Researcher: A phenylalanine in a loop is the only aromatic residue at this site on our target, a YhbY family RNA-binding protein from Anaerococcus.

The target sequence is: MLTGKQRAFLKQEAHDFKPIINIGKFSVTDDLIKAIDEALQARELIKIKILNNNMDDQDEIIDTIIEKTSSEFISHLGSIFTLYRKNDDNKYGL

The starting minibinder, 84 residues long, is: NQAQQIEEAQLFLEQLRARILIIIIRLIRAVDEEAKALGGGEAQRAAEEFDREMMELQERIFEAIERMQEELEERLEEAEAAQQ

Modelled complex:
Amino acid sequence: MLTGKQRAFLKQEAHDFKPIINIGKFSVTDDLIKAIDEALQARELIKIKILNNNMDDQDEIIDTIIEKTSSEFISHLGSIFTLYRKNDDNKYGL
Amino acid sequence: NQAQQIEEAQLFLEQLRARILIIIIRLIRAVDEEAKALGGGEAQRAAEEFDREMMELQERIFEAIERMQEELEERLEEAEAAQQ
Repeated sequence: MLTGKQRAFLKQEAHDFKPIINIGKFSVTDDLIKAIDEALQARELIKIKILNNNMDDQDEIIDTIIEKTSSEFISHLGSIFTLYRKNDDNKYGL
Repeated sequence: NQAQQIEEAQLFLEQLRARILIIIIRLIRAVDEEAKALGGGEAQRAAEEFDREMMELQERIFEAIERMQEELEERLEEAEAAQQ
């Protein structure tokens, strides 16, 4: 589990990231979970954007994804949220 | 009907976007692993350059997909309005 300092560090590191995954009107699909899992395994820290055509509760979407990918929540600003999951490379030294 | 076919195309594009990202990420990882196995600064620089080029490529691909998604959303709205 991340400390408050670790979460703040990751939020700062992700500040200028562009989202690499979009969530559309079909919400949380198996393909989406697979893409997120692969992205987390490769990059550890990623941003995801929930598109305007998704009408579901954003917090429920985020919670579902965290559970299915075993990731850590970092931040949620507007329609963009940030997830972290450490891999063997430990790019961020945590 | 037309609205249903448009929605099936929207789903196809979302799946395509996810699958393309997975492919690009796997290519980047494969090059990184080869560079680690070879060792040395030149291999590391090549792997870093490949990562940048692949991320730029995916951005261009995603921009095209996003335009197609926007067109489909407009056509869906028109199809639904015509059925009102």

Modeller: The structures and binding effects may be plausible, but all are computed and none is measured. Each mutant is compared with the baseline, the best design up to that point.

Researcher: What does R29M do in the binder's first helix?

Modeller: The modelled interaction gets weaker, so Arg29 stays. Both arginine and methionine rest against the target's Ala42, so the contacts don't explain the difference.

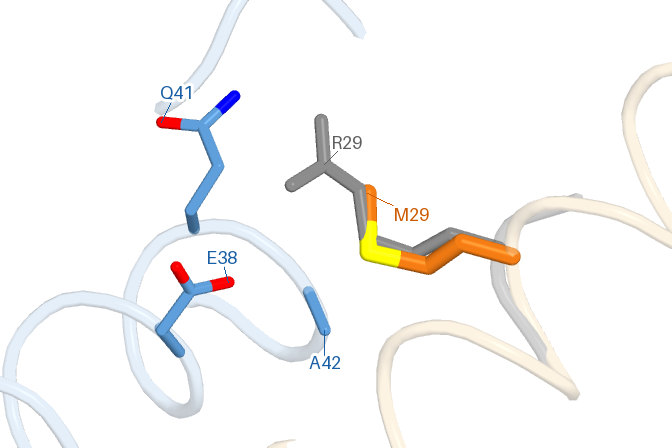
R29M, with the old side chain gray, the new one orange, and target residues Glu38, Gln41 and Ala42 blue. These views use one predicted model apiece and draw its polar contacts as dashes; the description keeps to bonds found in a majority of the models.

Researcher: And I28Y, next door?

Modeller: That mutant is predicted to bind worse and is dropped. Ile28 grazes the target's Arg43, whereas tyrosine finds no lasting partner. The binder's Asp51 also loses its salt bridge to Arg43, perhaps because the larger ring disturbs that pairing.

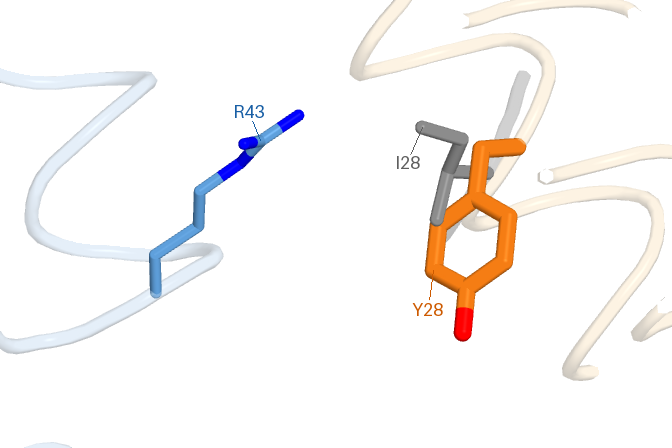
I28Y beside the target's Arg43.

Researcher: What about E7D with R19E, both in helix 1?

Modeller: The pair is expected to make a much weaker binder, and neither is kept. In the baseline, Glu7 brushes the target's Lys25 and Phe26, and Arg19 forms a salt bridge with its Asp31. The mutant cannot be placed reliably on the target, so repulsion between Glu19 and Asp31 is only a possible cause.

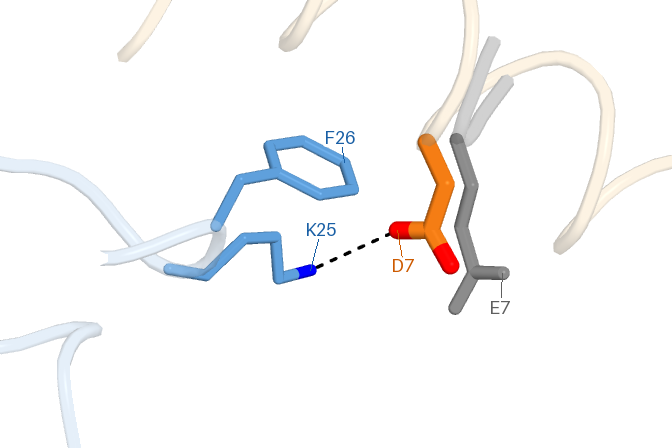
E7D near the target's Lys25 and Phe26.

Researcher: How does A18N fare, midway along that helix?

Modeller: It is predicted to bind better and becomes the baseline. Alanine simply touches the target's Asp31, while asparagine hydrogen-bonds to it and reaches Ala35 on the same target helix. That seems to outweigh the binder's Glu14 losing contacts with the target's Gly24 and Lys25 backbone.

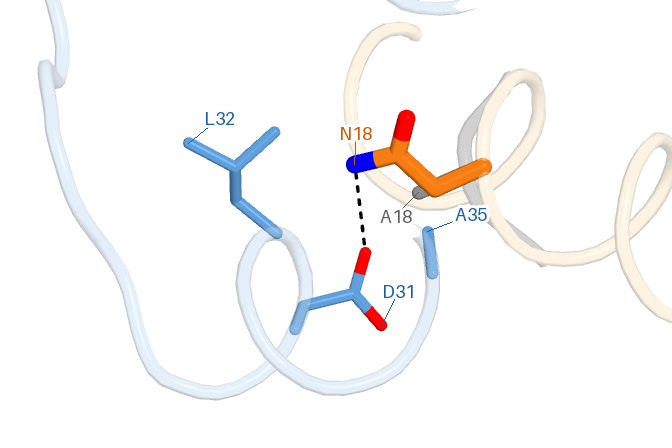
A18N with target residues Asp31, Leu32 and Ala35.

Researcher: In helix 2, what comes of D51P with F62I?

Modeller: The modelled interaction gets far weaker, so both are discarded. Proline gives up the salt bridge to the target's Arg43, and isoleucine loses phenylalanine's faint contact with its Ile20. The binder's Met55 now meets Arg43, but its Leu21, Arg29 and Lys36 lose contacts. Proline may distort the helix, though the two mutations' effects aren't separated.

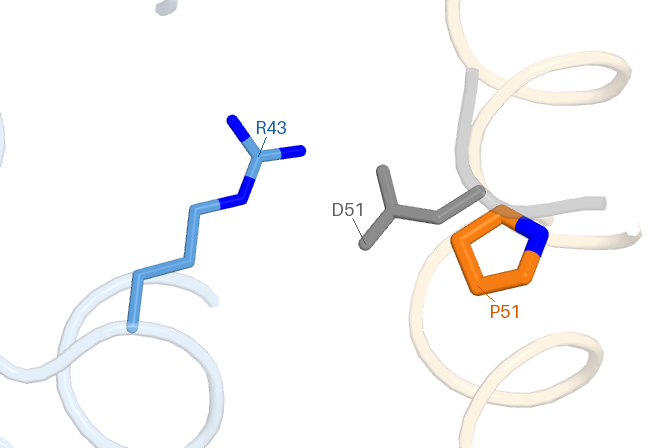
D51P beside the target's Arg43.

Researcher: And I22W, in helix 1?

Modeller: It is predicted to bind much worse, and Ile22 stays. Isoleucine nestles against Lys34, Ala35 and Glu38 on the target's helix, while tryptophan keeps only Glu38. The ring is probably too bulky to sit there.

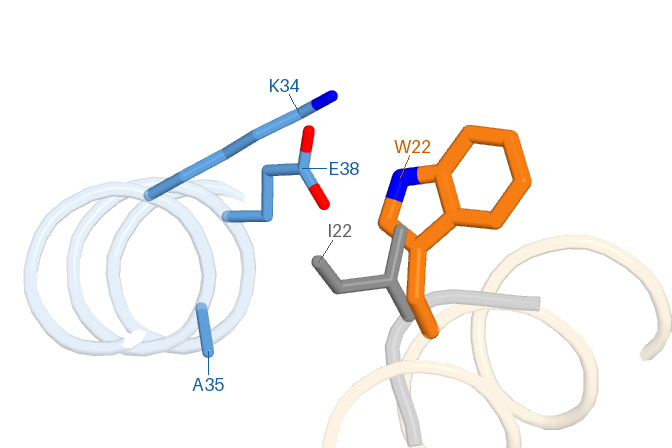
I22W with target residues Lys34, Ala35 and Glu38.

Researcher: What happens with L11R and R17H, in the same helix?

Modeller: The modelled interaction gets stronger, and both are carried forward. Arg11 lies against the target's Phe26, as leucine does. His17 only skims the target's Ile20 and Asn22, giving up arginine's hydrogen bond to the Ile20 backbone.

Elsewhere, the binder's Glu7 gains a salt bridge to Lys25, its Glu14 a hydrogen bond to the Gly24 backbone, and its Met55 a contact with Arg43. Other contacts go, including the bond from the binder's Asn18 to Asp31. The benefit may be indirect, and neither mutation can take sole credit.

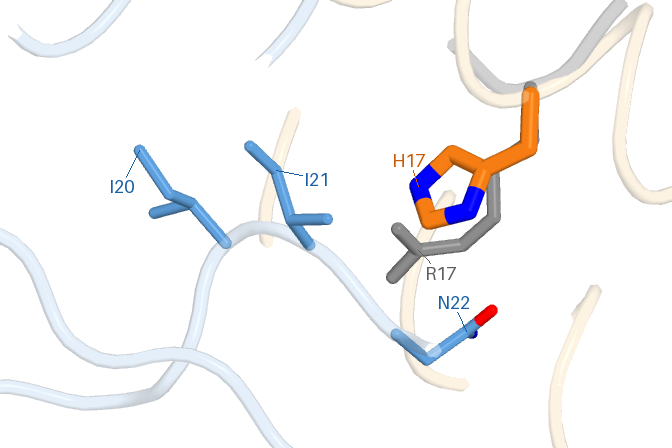
R17H near the target's Ile20, Ile21 and Asn22.

Researcher: How about N18Y in helix 1 with E73Q in helix 2?

Modeller: This is expected to be a stronger binder, and it becomes the baseline. Asn18 touches only the target's Ala35, but tyrosine spans Ile21, Asp31, Leu32 and Ala35 and hydrogen-bonds to the Asn22 backbone. Gln73 replaces a salt bridge to the target's Lys25 with a hydrogen bond and stays against its Asn53. The binder's His17 also bonds to the Asn22 backbone, and its Met55 reaches Ile20. The ring plausibly fills space between the target's strand and helix, although its effect isn't isolated.

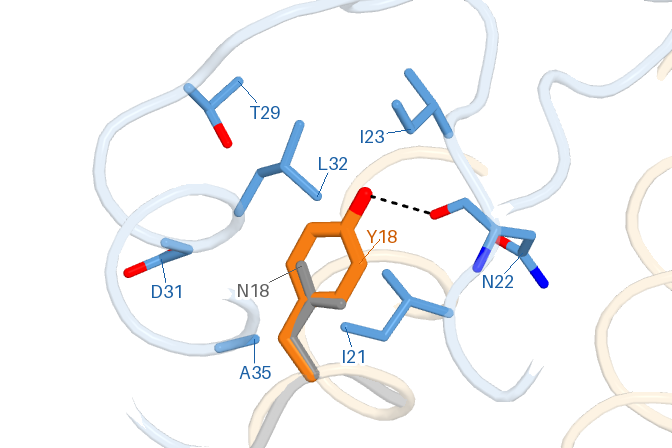
N18Y among target residues including Ile21, Asn22, Asp31, Leu32 and Ala35.

Researcher: What does Q69N do in helix 2?

Modeller: It is predicted to bind worse, so Gln69 remains. Either amide touches the target's Leu51, and the binder's Lys36 even regains a salt bridge with the target's Asp89. The contacts leave this result unexplained.

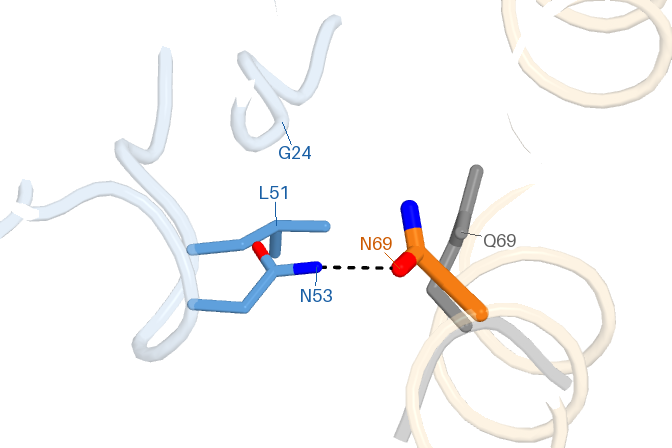
Q69N with target residues Gly24, Leu51 and Asn53.

Researcher: And E14R with D51I, one in each helix?

Modeller: A far weaker binder is expected, and the baseline stands. Glu14 bonds to the target's Gly24 backbone and leans on its Phe26, whereas arginine merely brushes Gly24 and Leu51. Ile51 cannot form the salt bridge to the target's Arg43. The binder's His17, Tyr18 and Met55 lose contacts too, though its Arg19 pairs with Asp31. Removing two acids may suit this lysine- and arginine-bearing surface poorly.

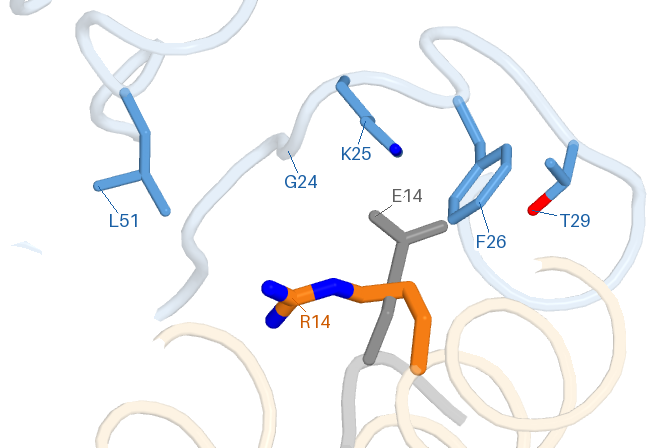
E14R near target residues including Gly24, Phe26 and Leu51.

Researcher: What about L76S, late in helix 2?

Modeller: Predicted binding is about the same, and Leu76 stays. Leucine hardly reaches the target's Lys25 and serine makes no stable contact, so there seems little to lose. The binder's Glu7 trades its salt bridge to Lys25 for contact with Phe26.

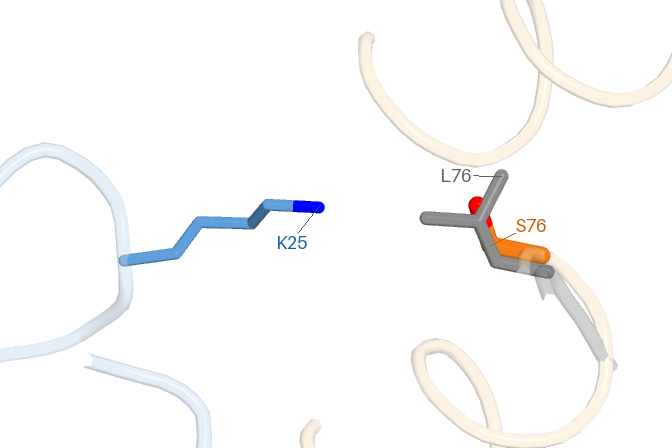
L76S beside the target's Lys25.

Researcher: How do D51P and Q69L fare together in that helix?

Modeller: The modelled interaction weakens, and neither is kept. Leu69 preserves glutamine's contact with the target's Leu51, but Pro51 again loses the bridge to its Arg43. New contacts from the binder's Glu14 and Arg19 apparently don't compensate. Suspicion falls on replacing Asp51, though here too another mutation accompanies it.

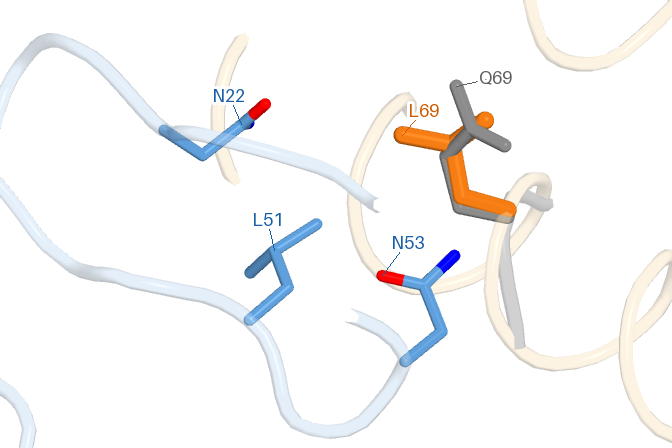
Q69L with target residues Asn22, Leu51 and Asn53.

Researcher: And F62A, in the middle of helix 2?

Modeller: The mutant is predicted to bind better and becomes the baseline. Phe62 by now lies across the target's Pro19, Ile20, Ile21, Asn22 and Lys49. Alanine keeps Ile20, and its backbone hydrogen-bonds to Asn22. The binder's Gln10, His17 and Leu21 gain contacts with Lys25, Asn22 and Ala35 respectively, while its Tyr18 loses Ile21. A small side chain may let both helices settle more comfortably against the target.

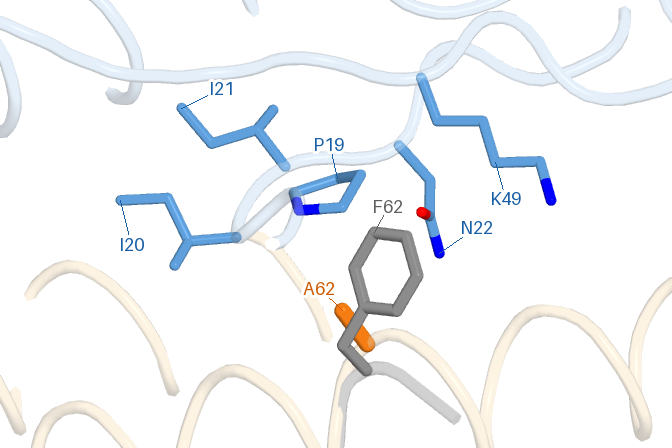
F62A with target residues Pro19, Ile20, Ile21, Asn22 and Lys49.

Researcher: Back in helix 1, what does R29Q do?

Modeller: The modelled interaction is essentially unchanged, so the mutation isn't adopted. Arg29 has no persistent partner in this baseline, and glutamine only grazes the target's Ala42.

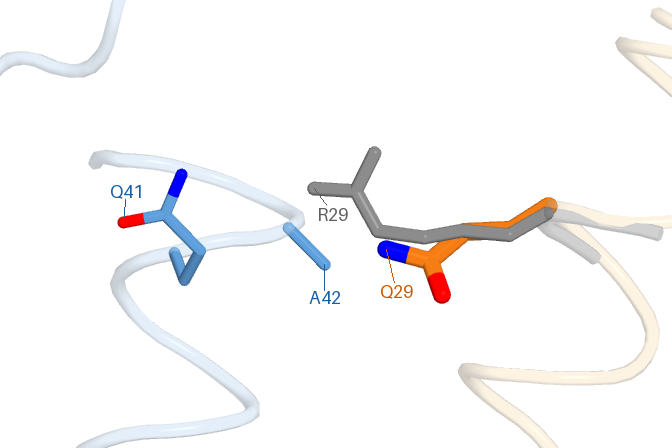
R29Q near the target's Gln41 and Ala42.

Researcher: What if R29M comes with Q73E, a reversion in helix 2?

Modeller: It is expected to bind about as well, and the baseline holds. Met29 picks up the target's Ala42. Glu73 turns the hydrogen bond to the target's Lys25 back into a salt bridge and keeps Asn53, while the binder's Gln10 loses its packing against Lys25. That lysine seems to accept either an acid or an amide.

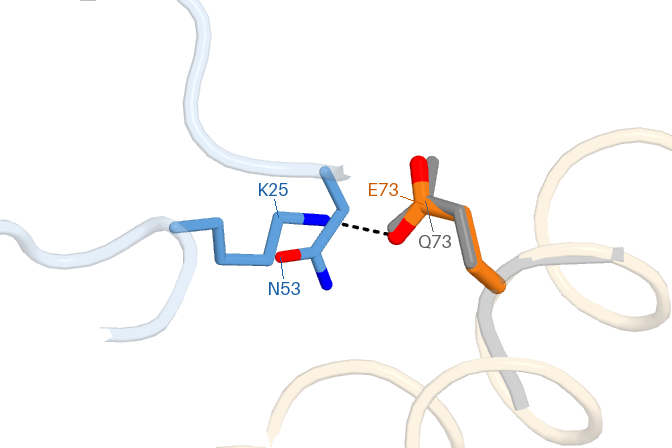
Q73E with target residues Lys25 and Asn53.

Researcher: How about E59Y, in helix 2?

Modeller: Predicted binding hardly moves, so Glu59 stays. Tyrosine keeps the contact with the target's Lys18 and adds Pro19. The binder's Glu56 gains a salt bridge to Lys18, but its Ala62 loses Ile20, so the changes may cancel.

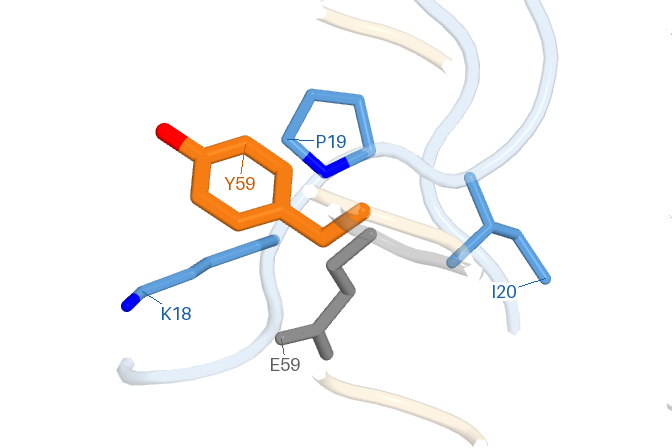
E59Y near the target's Lys18, Pro19 and Ile20.

Researcher: And E14S, in helix 1?

Modeller: The modelled interaction is about as strong as before, and Glu14 is retained. Glutamate rests on the target's Phe26, which serine scarcely reaches, suggesting that this particular contact contributes little.

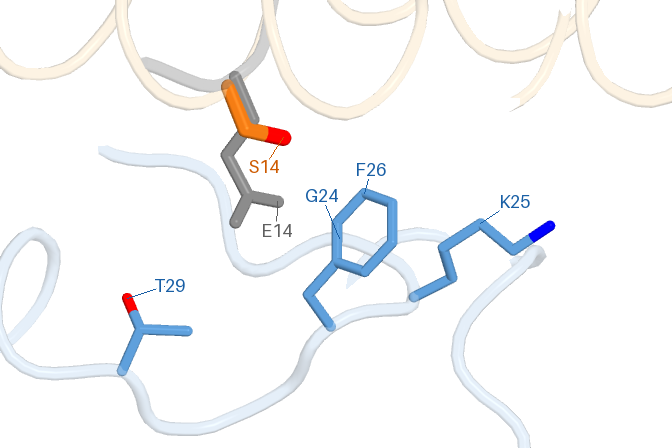
E14S with target residues Gly24, Lys25, Phe26 and Thr29.

Researcher: What does E7D do alone?

Modeller: It is predicted to bind much the same and isn't kept. The shorter acid still pairs with the target's Lys25 but leaves Phe26, and the binder's Gln73 loses its bond to Lys25. This points to R19E as the trouble in the earlier pair, although the baseline differs.

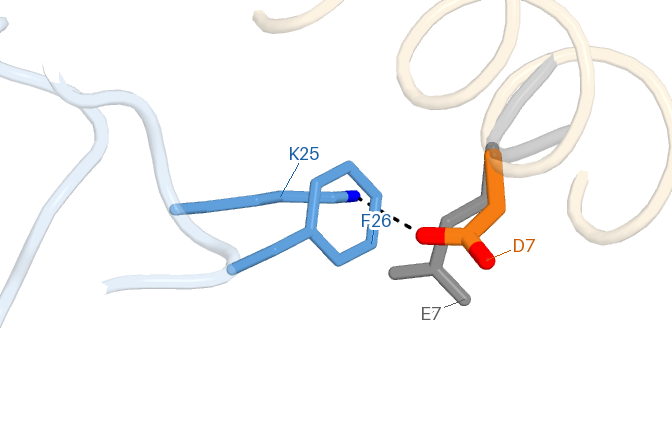
E7D beside the target's Lys25 and Phe26.

Researcher: Which design is best overall?

Modeller: The one carrying L11R, R17H, A18Y, F62A and E73Q. It is predicted to bind far better than the starting design, and its interface is modelled with confidence.

Its sequence is: NQAQQIEEAQRFLEQLHYRILIIIIRLIRAVDEEAKALGGGEAQRAAEEFDREMMELQERIAEAIERMQEELQERLEEAEAAQQ

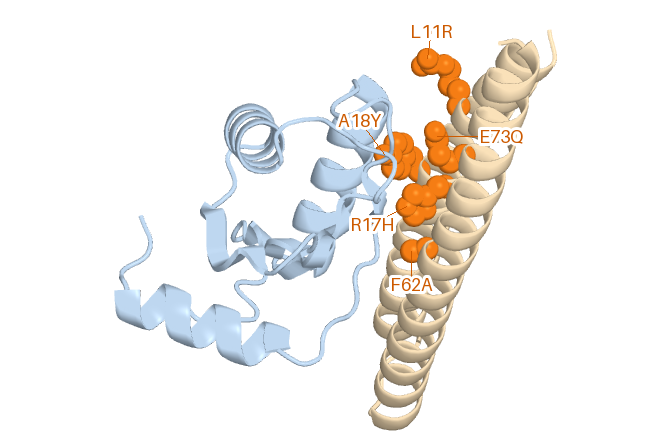
The whole final complex, with the target pale blue, the binder pale orange, and side chains that differ from the start as orange spheres.

Researcher: So what does this target want from a binder?

Modeller: The predictions favor a largely hydrophobic centre on helix 1. Tyrosine at binder position 18 links the target's helix to its Asn22 backbone, which the binder's His17 also bonds to. Alongside, aliphatic Leu21, Ile22 and Ile25 cover the target's Ile21, Ala35 and Ala39. On helix 2, they favor a small alanine at 62, facing the target's Ile20 and Asn22, and glutamine over asparagine at 69, against its Leu51.

Around that centre, they favor acids or amides facing the target's positive charges: binder positions 7, 10 and 73 for Lys25, Glu66 for Lys49, and Asp51 for Arg43. Binder positions 29, 59 and 76 tolerate the mutations made in later baselines, and 14 accepts serine.

The predictions argue against tryptophan at 22 and tyrosine at 28. With less certainty, because the evidence comes from paired mutations, they also argue against replacing Asp51 with proline or isoleucine and against reversing the charge at 14 or 19.